The target was a DUF6970 domain-containing protein from Bacteroidota, possibly just one domain of it. The site was largely made of loops, with neighboring strands and a short helix, and mixed exposed aromatic side chains with small residues and a few acidic ones.

Target sequence: MKPWSFITVLSLLVVISCKKEDGLPKDIPDCLRQTIETAKQNEYGIEEVVEYEYQGQIVYAHTPSSKIADAATPIYDVTCNYVCSVGGFGGPMISQCNGENFFDKAIKKRVIWTR

The binder was an antibody Fv, with a heavy chain (HC) and a light chain (LC).

Starting design: VH: EVQLVESGGGLIQPGGSLRLSCAASGLYLFFTWMSWVRQAPGKGLEWVSVIDLEVHIEYADSVKGRFTISRDNSKNTLYLQMNSLRAEDTAVYYCARDGPTGNSWGQGTLVTVSS VL: DIQMTQSPSSLSASVGDRVTITCQASQDIDSYLNWYQQKPGKAPKLLIYDASSLQTGVPSRFSGSGSGTDFTFTISSLQPEDIATYYCQQRYSLAGTFGQGTRLEIK

Backbone model:
Amino acid sequence: MKPWSFITVLSLLVVISCKKEDGLPKDIPDCLRQTIETAKQNEYGIEEVVEYEYQGQIVYAHTPSSKIADAATPIYDVTCNYVCSVGGFGGPMISQCNGENFFDKAIKKRVIWTR
Amino acid sequence: EVQLVESGGGLIQPGGSLRLSCAASGLYLFFTWMSWVRQAPGKGLEWVSVIDLEVHIEYADSVKGRFTISRDNSKNTLYLQMNSLRAEDTAVYYCARDGPTGNSWGQGTLVTVSS
Amino acid sequence: DIQMTQSPSSLSASVGDRVTITCQASQDIDSYLNWYQQKPGKAPKLLIYDASSLQTGVPSRFSGSGSGTDFTFTISSLQPEDIATYYCQQRYSLAGTFGQGTRLEIK
Repeated sequence: MKPWSFITVLSLLVVISCKKEDGLPKDIPDCLRQTIETAKQNEYGIEEVVEYEYQGQIVYAHTPSSKIADAATPIYDVTCNYVCSVGGFGGPMISQCNGENFFDKAIKKRVIWTR
Repeated sequence: EVQLVESGGGLIQPGGSLRLSCAASGLYLFFTWMSWVRQAPGKGLEWVSVIDLEVHIEYADSVKGRFTISRDNSKNTLYLQMNSLRAEDTAVYYCARDGPTGNSWGQGTLVTVSS
Repeated sequence: DIQMTQSPSSLSASVGDRVTITCQASQDIDSYLNWYQQKPGKAPKLLIYDASSLQTGVPSRFSGSGSGTDFTFTISSLQPEDIATYYCQQRYSLAGTFGQGTRLEIK
């Protein structure tokens, strides 16, 4: 008698387990993992890191603490290169996500980290 | 309350170097638009440099190539590295945070470039 | 860099007078313009941001108007404590350049 149904369930559970010991997903860029580890040491830094799909690409929003007045939310790609920012205090010559509201156009995928 | 305190000014010979510091409290510098502004004795205000998100950096033509703006976010401190100093760089140097919810300037630090 | 031309360079007026200072940008800067007051030996103080918005705690006798290239700063009724140098600054670009300043004296 083969309990192969238990083996199948175990295999799916192993495949679904997608986090490292630091509590962060295994499938995030290493540069993002390093950024989050640095952010954990700052009281007034990044409050949250959220993954979005934007214009066919995976990007990460680094949400600043709400205590920081006029702060922009920078958006980075999978290589941790700056893409654009939302909000903040600056003139129209500073990039603002293709002249559109990022949060209206991007598809939220998951919260990677919250403080 | 936001406070900005400049230091590192002094008397230096032409061709010398100084590093100015601006220690901040009550805000997190990374997410704020920070500037260096100088004022020669008896003269008007002159914008020197700006930094935001470490990707939006600009310099006045008069200092480009000689001055470098940076910040250490772990110390919440803004820097201005000044190399190849000239007599025309003699001024009080202010660090400034500018925004609708708060406008803060330090008290300034005097740099004198003289033989 | 965007050039900011401020005028007059100095002026004298009596207490109670209406004072007008102008600033002209070398290109369209929309409304991204600040006005500052600086008293001797002190750091500048922001009075007006975004051309016409009064900073918190600034007396209502101070006002600003304009957009595009031509901007006006007004003190509706000059007070003795308004002796200072006034500066405009554009915030349209990263290179946030200042006007040359206007020195205001009381007769």

Every structure and binding outcome here came from computation, with no experiment behind it. Numbering runs sequentially along each chain, and residues without HC or LC belong to the target. Each variant was built on, and compared with, the parent sequence, meaning the best design up to that point.

## Variant 1: HC F31V, R97T and P100E

HC Phe31 lay against Gly45, Ile46, Pro64, Ile68 and Pro74. HC Arg97 hydrogen-bonded to the Ala69 backbone, and HC Pro100 touched Asp70 and Phe89. With all three replaced, the binder's hold was predicted to loosen. No reliable complex emerged, perhaps because several anchors changed at once.

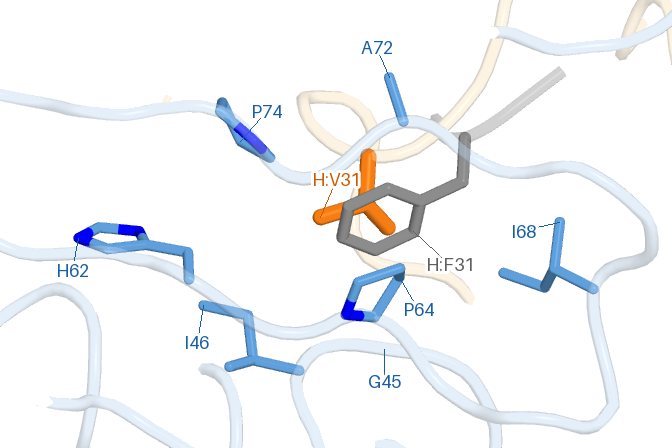
HC F31V near Ile46, Pro64, Ile68 and Pro74, with the old side chain gray, the new one orange and target residues blue. Dashes in these pictures mark polar contacts in a single prediction; the text goes by what most predictions agree on, which may be fewer bonds.

## Variant 2: HC Y28P and R97H

HC Tyr28 rested on Asn42, Tyr44 and Gly45, while HC Arg97 bonded to Ala69. Our calculations indicated that the pair disfavored complex formation. The binding position was again uncertain. Proline offers less surface than tyrosine and histidine less reach than arginine, so either could have mattered.

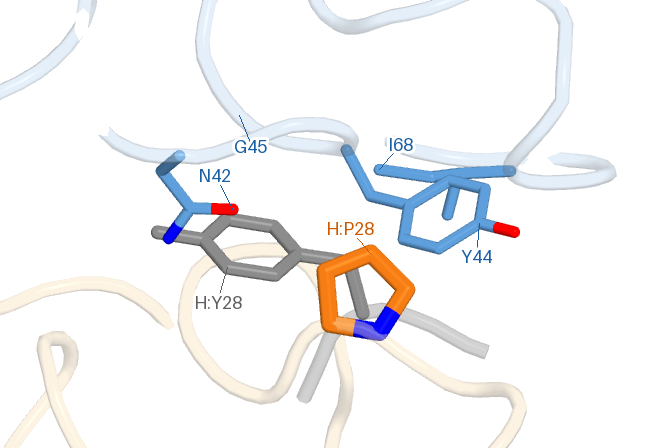
HC Y28P beside Asn42, Tyr44 and Gly45.

## Variant 3: HC F31V and W33L

HC Phe31 covered the patch around Ile46 and Pro64, and HC Trp33 met Phe89 and Gly90. When both were swapped in the parent sequence, predicted binding weakened. The model settled on no convincing arrangement, possibly because smaller aliphatic side chains left these surfaces uncovered.

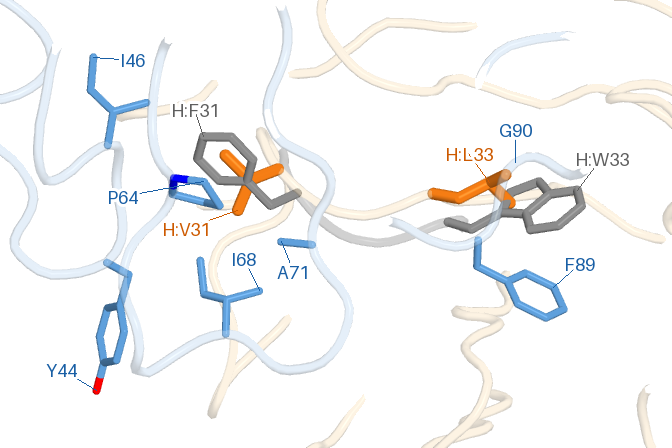
HC F31V and W33L with Ile46, Pro64, Phe89 and Gly90.

## Variant 4: HC T32V and E58D, LC R91Y

HC Thr32 grazed Ile68, HC Glu58 had no lasting contact, and LC Arg91 shared a backbone hydrogen bond with Gly91. Put simply, this variant was predicted to stick more tightly, and it became the parent sequence. LC Tyr91 kept that bond and added packing on Phe89, while HC Val32 brushed Ile68 and Ala69 and HC Asp58 stayed clear. The aromatic pairing was a plausible, though untested, explanation.

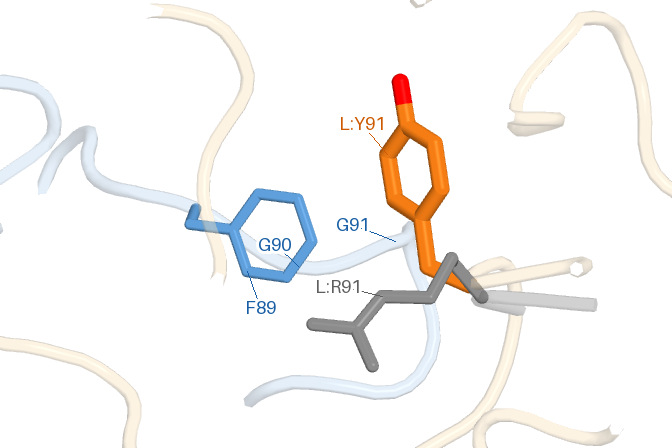
LC R91Y beside Phe89, Gly90 and Gly91.

## Variant 5: HC G99F and G102I

In CDR-H3, HC Gly99 skimmed Asp70 and Phe89, and the HC Gly102 backbone bonded to Asp70. The computed verdict was reduced binding. HC Phe99 reached Phe89 and HC Ile102 reached Ala69, but the bond vanished, as did packing of HC Asp98 on Phe89 and HC Pro100 on Asp70. The added bulk may have displaced the loop.

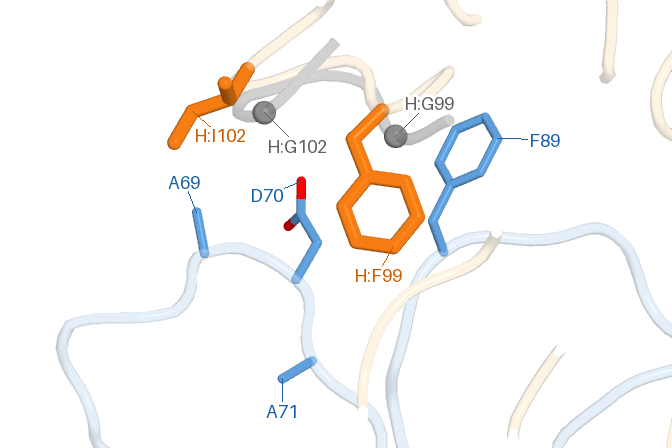
HC G99F and G102I around Ala69, Asp70 and Phe89.

## Variant 6: HC P100K

HC Pro100 sat against Asp70 and Phe89. With lysine there, the hold was expected to tighten, and the mutation was kept. HC Lys100 retained both contacts and gained a backbone hydrogen bond to Asp70, although HC Thr101 lost its own. Proline lacks a backbone NH, so supplying one probably helped this loop engage the carboxylate.

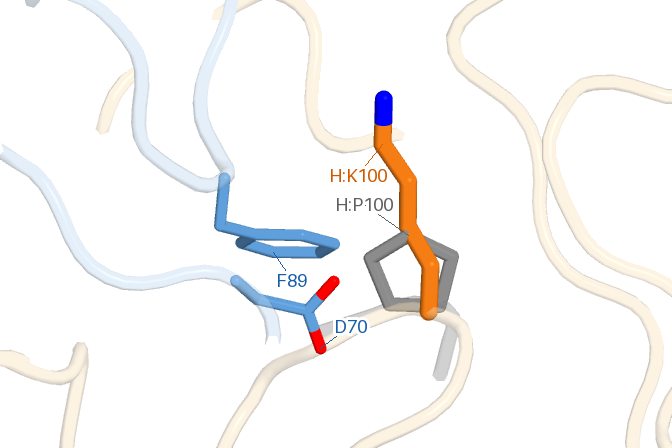
HC P100K with Asp70 and Phe89.

## Variant 7: HC T101L and G102E

HC Thr101 now only brushed Ala69 and Asp70, while the HC Gly102 backbone bonded to Asp70. Our calculations indicated that the pair favored complex formation, so both were carried forward. Both new residues packed on Ala69, and the backbone bond to Asp70 came from HC Leu101 instead. HC His56 also gained a hydrogen bond to Tyr82. Better coverage of Ala69 may have contributed.

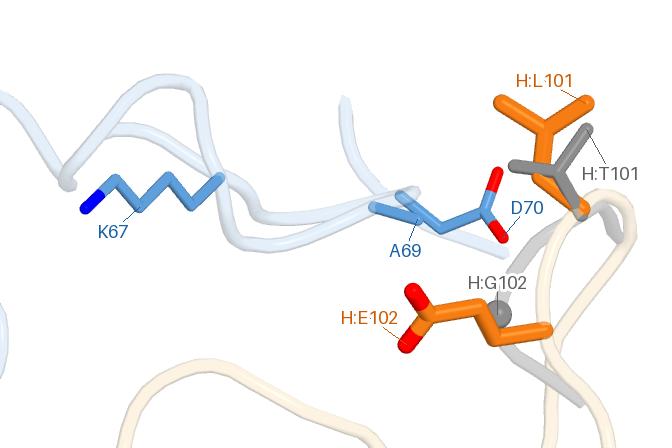
HC T101L and G102E near Lys67, Ala69 and Asp70.

## Variant 8: HC H56I and R97K

HC His56 bonded to Tyr82 and leaned on Ile94. HC Arg97 bonded to the Ala69 backbone and formed a salt bridge with Asp70. When these mutations entered the parent sequence, modelled binding weakened. HC Lys97 preserved both interactions, but HC Ile56 hardly reached its partners, making the lost ring the likelier cause.

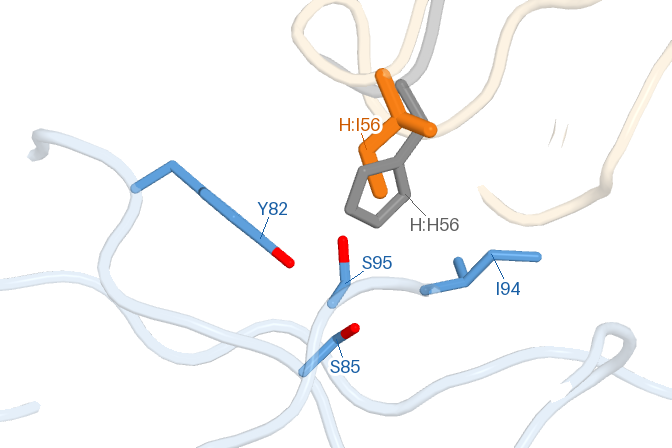
HC H56I near Tyr82 and Ile94.

## Variant 9: HC D52L and E54D

Neither HC Asp52 nor HC Glu54, both in CDR-H2, touched the target consistently. In short, the variant was predicted to stick more tightly, and it became the parent sequence. HC Leu52 packed on Ala72, and HC Asp54 hydrogen-bonded to Tyr76. HC Phe31 gave up Ile68 but gained a backbone bond with Ala72. Two idle residues had apparently found partners suited to their chemistry.

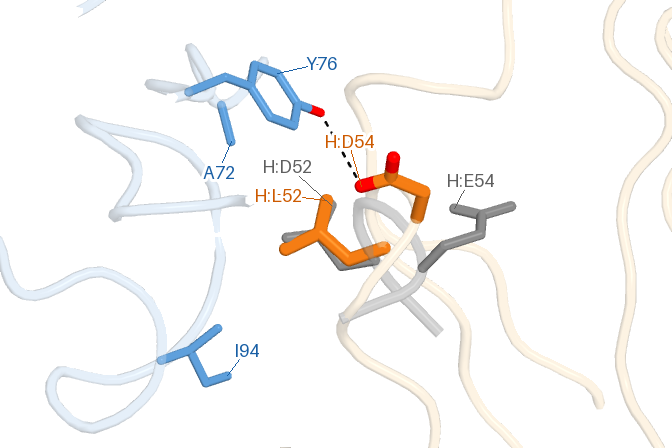
HC D52L and E54D with Ala72, Tyr76 and Ile94.

## Variant 10: HC V55A, LC L94I

HC Val55 rested on Tyr82, while LC Leu94 had no stable contact by this stage. The predicted verdict was reduced binding. HC Ala55 still met Tyr82 and LC Ile94 reached the target's Ile94, so the contacts did not explain the decline.

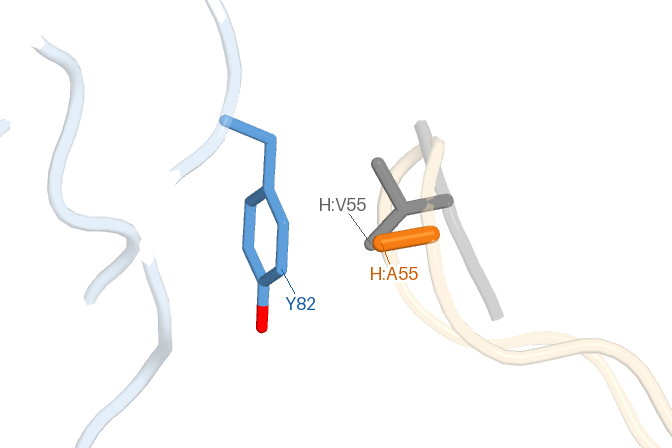
HC V55A beside Tyr82.

## Variant 11: HC W33R and H56F, LC Q55Y

HC Trp33 touched Phe89, Gly90 and Ile94. HC His56 bonded to Tyr82 and packed on it and Ile94, while LC Gln55 made no steady contact. Together, the mutations were predicted to tighten the hold, and all were retained. HC Phe56 spanned Tyr82, Met93 and Ile94, and HC Leu52 gained Ile94. HC Arg33 kept only Phe89, and LC Tyr55 stayed clear. Broader hydrophobic packing may have outweighed the lost hydrogen bond.

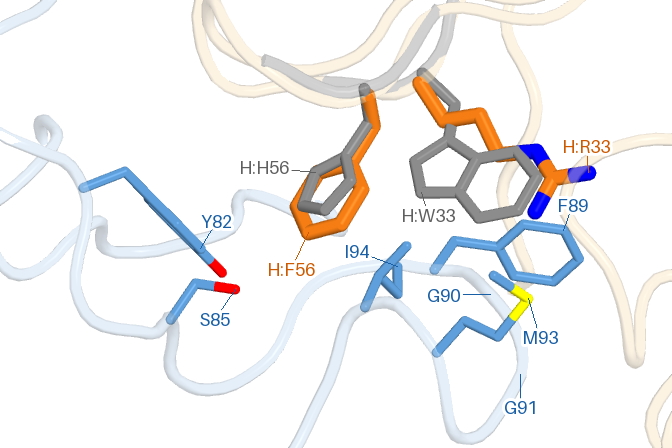
HC W33R and H56F among Tyr82, Phe89, Met93 and Ile94.

## Variant 12: HC Y28T, LC Y91R

HC Tyr28 covered Glu43, Tyr44, Gly45 and Ile68. LC Tyr91 packed on Phe89 and Gly90 and bonded to the Gly91 backbone. Our calculations indicated that the pair disfavored complex formation. HC Thr28 only grazed the target, and HC Phe30 and HC Phe31 lost Tyr44. LC Arg91 packed on Phe89 and bonded to its backbone, but dropped both glycines. Losing either ring could have been costly.

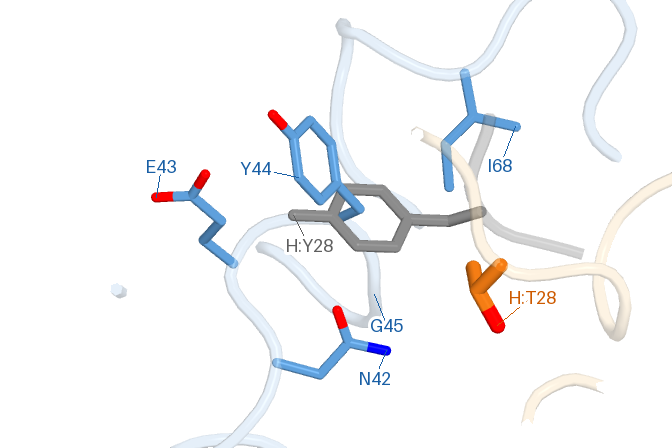
HC Y28T near Glu43, Tyr44, Gly45 and Ile68.

## Variant 13: HC V32Q

HC Val32 lightly touched the loop from Ile68 to Ala71. When glutamine was introduced, predicted binding weakened. HC Gln32 packed on Ile68 and bonded to the Ala69 backbone, but HC Tyr28 lost Glu43, HC Phe30 lost Tyr44 and HC Asp54 lost Tyr76. The longer side chain seemed to win local contacts by shifting its neighbors.

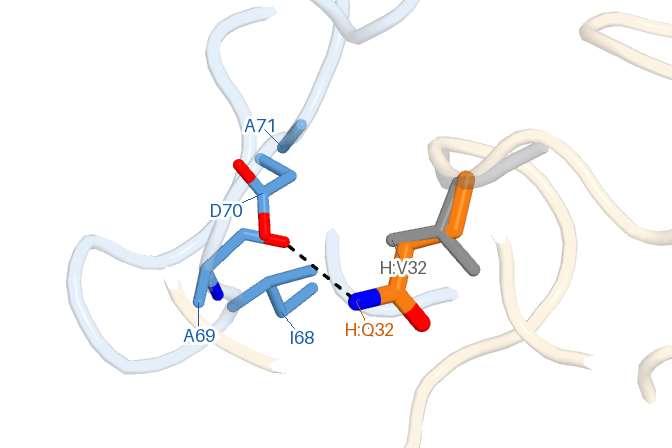
HC V32Q against the loop from Ile68 to Ala71.

## Variant 14: HC F56N, R97I and K100L

HC Phe56 lay across Tyr82, Met93 and Ile94, HC Arg97 held Ala69, and HC Lys100 engaged Asp70 and Phe89. Put plainly, this variant was predicted to stick far less tightly. HC Leu100 kept the contacts of lysine, but HC Asn56 only skimmed Tyr82 and HC Ile97 disengaged. Giving up both a hydrophobic cluster and a polar anchor probably accounted for the large drop.

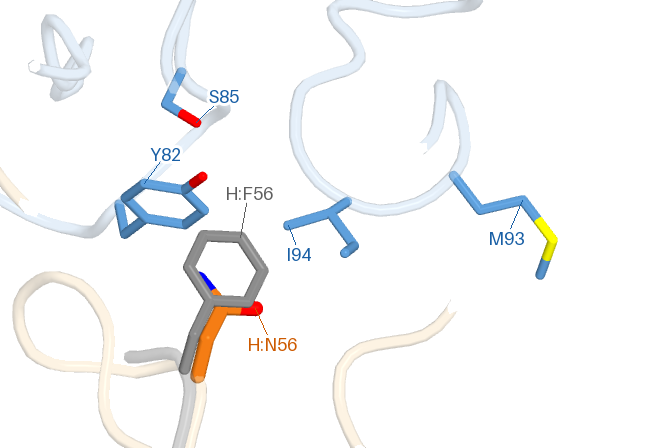
HC F56N near Tyr82, Met93 and Ile94.

## Variant 15: HC L52I

HC Leu52 bridged Ala72 and Ile94. The computed verdict on its isomer was reduced binding. HC Ile52 kept only Ile94, and HC Asp54 lost its bond to Tyr76, although HC Arg97 regained a salt bridge with Asp70. Isoleucine branches closer to the backbone, which likely fit this gap less well.

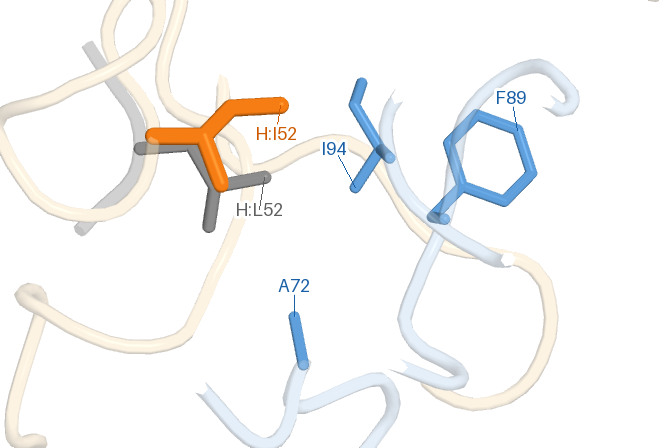
HC L52I with Ala72, Phe89 and Ile94.

## Variant 16: HC F56Y and G99E

HC Phe56 packed on Tyr82, Met93 and Ile94, while HC Gly99 sat lightly against Asp70 and Phe89. With both mutations present, the hold was predicted to loosen sharply. HC Tyr56 bonded to Tyr82 and the Ser95 backbone but lost Met93. HC Glu99 pressed its negative charge against Asp70, and several CDR-H1 contacts disappeared. Repulsion was a likely culprit, though the added hydroxyl could not be cleared.

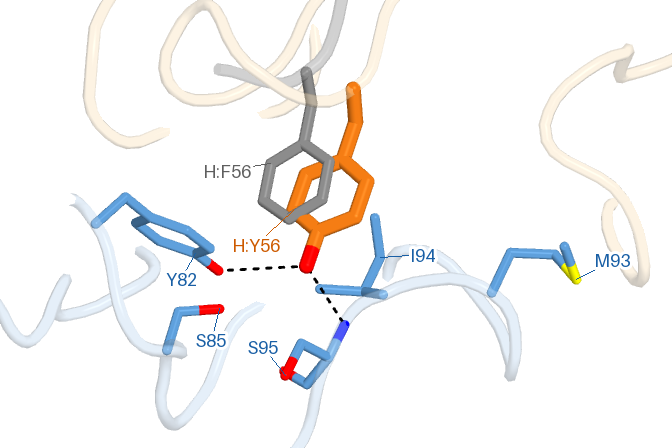
HC F56Y among Tyr82, Met93, Ile94 and Ser95.

## The best design

Variant 11 was the best overall, with a confidently modelled interface and far better predicted binding than the start. It carried HC T32V, W33R, D52L, E54D, H56F, E58D, P100K, T101L and G102E, plus LC Q55Y and R91Y.

Final design: VH: EVQLVESGGGLIQPGGSLRLSCAASGLYLFFVRMSWVRQAPGKGLEWVSVILLDVFIDYADSVKGRFTISRDNSKNTLYLQMNSLRAEDTAVYYCARDGKLENSWGQGTLVTVSS VL: DIQMTQSPSSLSASVGDRVTITCQASQDIDSYLNWYQQKPGKAPKLLIYDASSLYTGVPSRFSGSGSGTDFTFTISSLQPEDIATYYCQQYYSLAGTFGQGTRLEIK

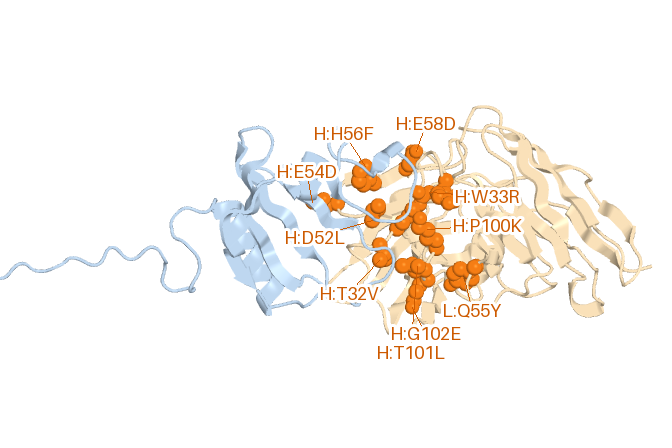
The whole final complex, with the target pale blue, the binder pale orange and side chains that differ from the start as orange spheres.

## What this target wants

The predictions favored aromatic rings over the target's exposed patches: HC Tyr28 and HC Phe31 around Tyr44, HC Phe56 across Tyr82, Met93 and Ile94, and LC Tyr91 on Phe89. Leucine at HC 52 fit between Ala72 and Ile94, with HC Asp54 nearby to bond to Tyr76.

At Ala69 and Asp70, they favored hydrogen-bond donors: the long side chain of HC Arg97 and the backbone of HC 100 to 102, with lysine preferred over proline at HC 100.

They disfavored glutamine at HC 32 and isoleucine at HC 52. Shrinking the rings at HC 28, 31 or 56, replacing HC Arg97, and putting bulk or negative charge at HC 99 also looked worth avoiding, though these were tried only alongside other mutations. New contacts that came at the expense of established ones were often a poor trade.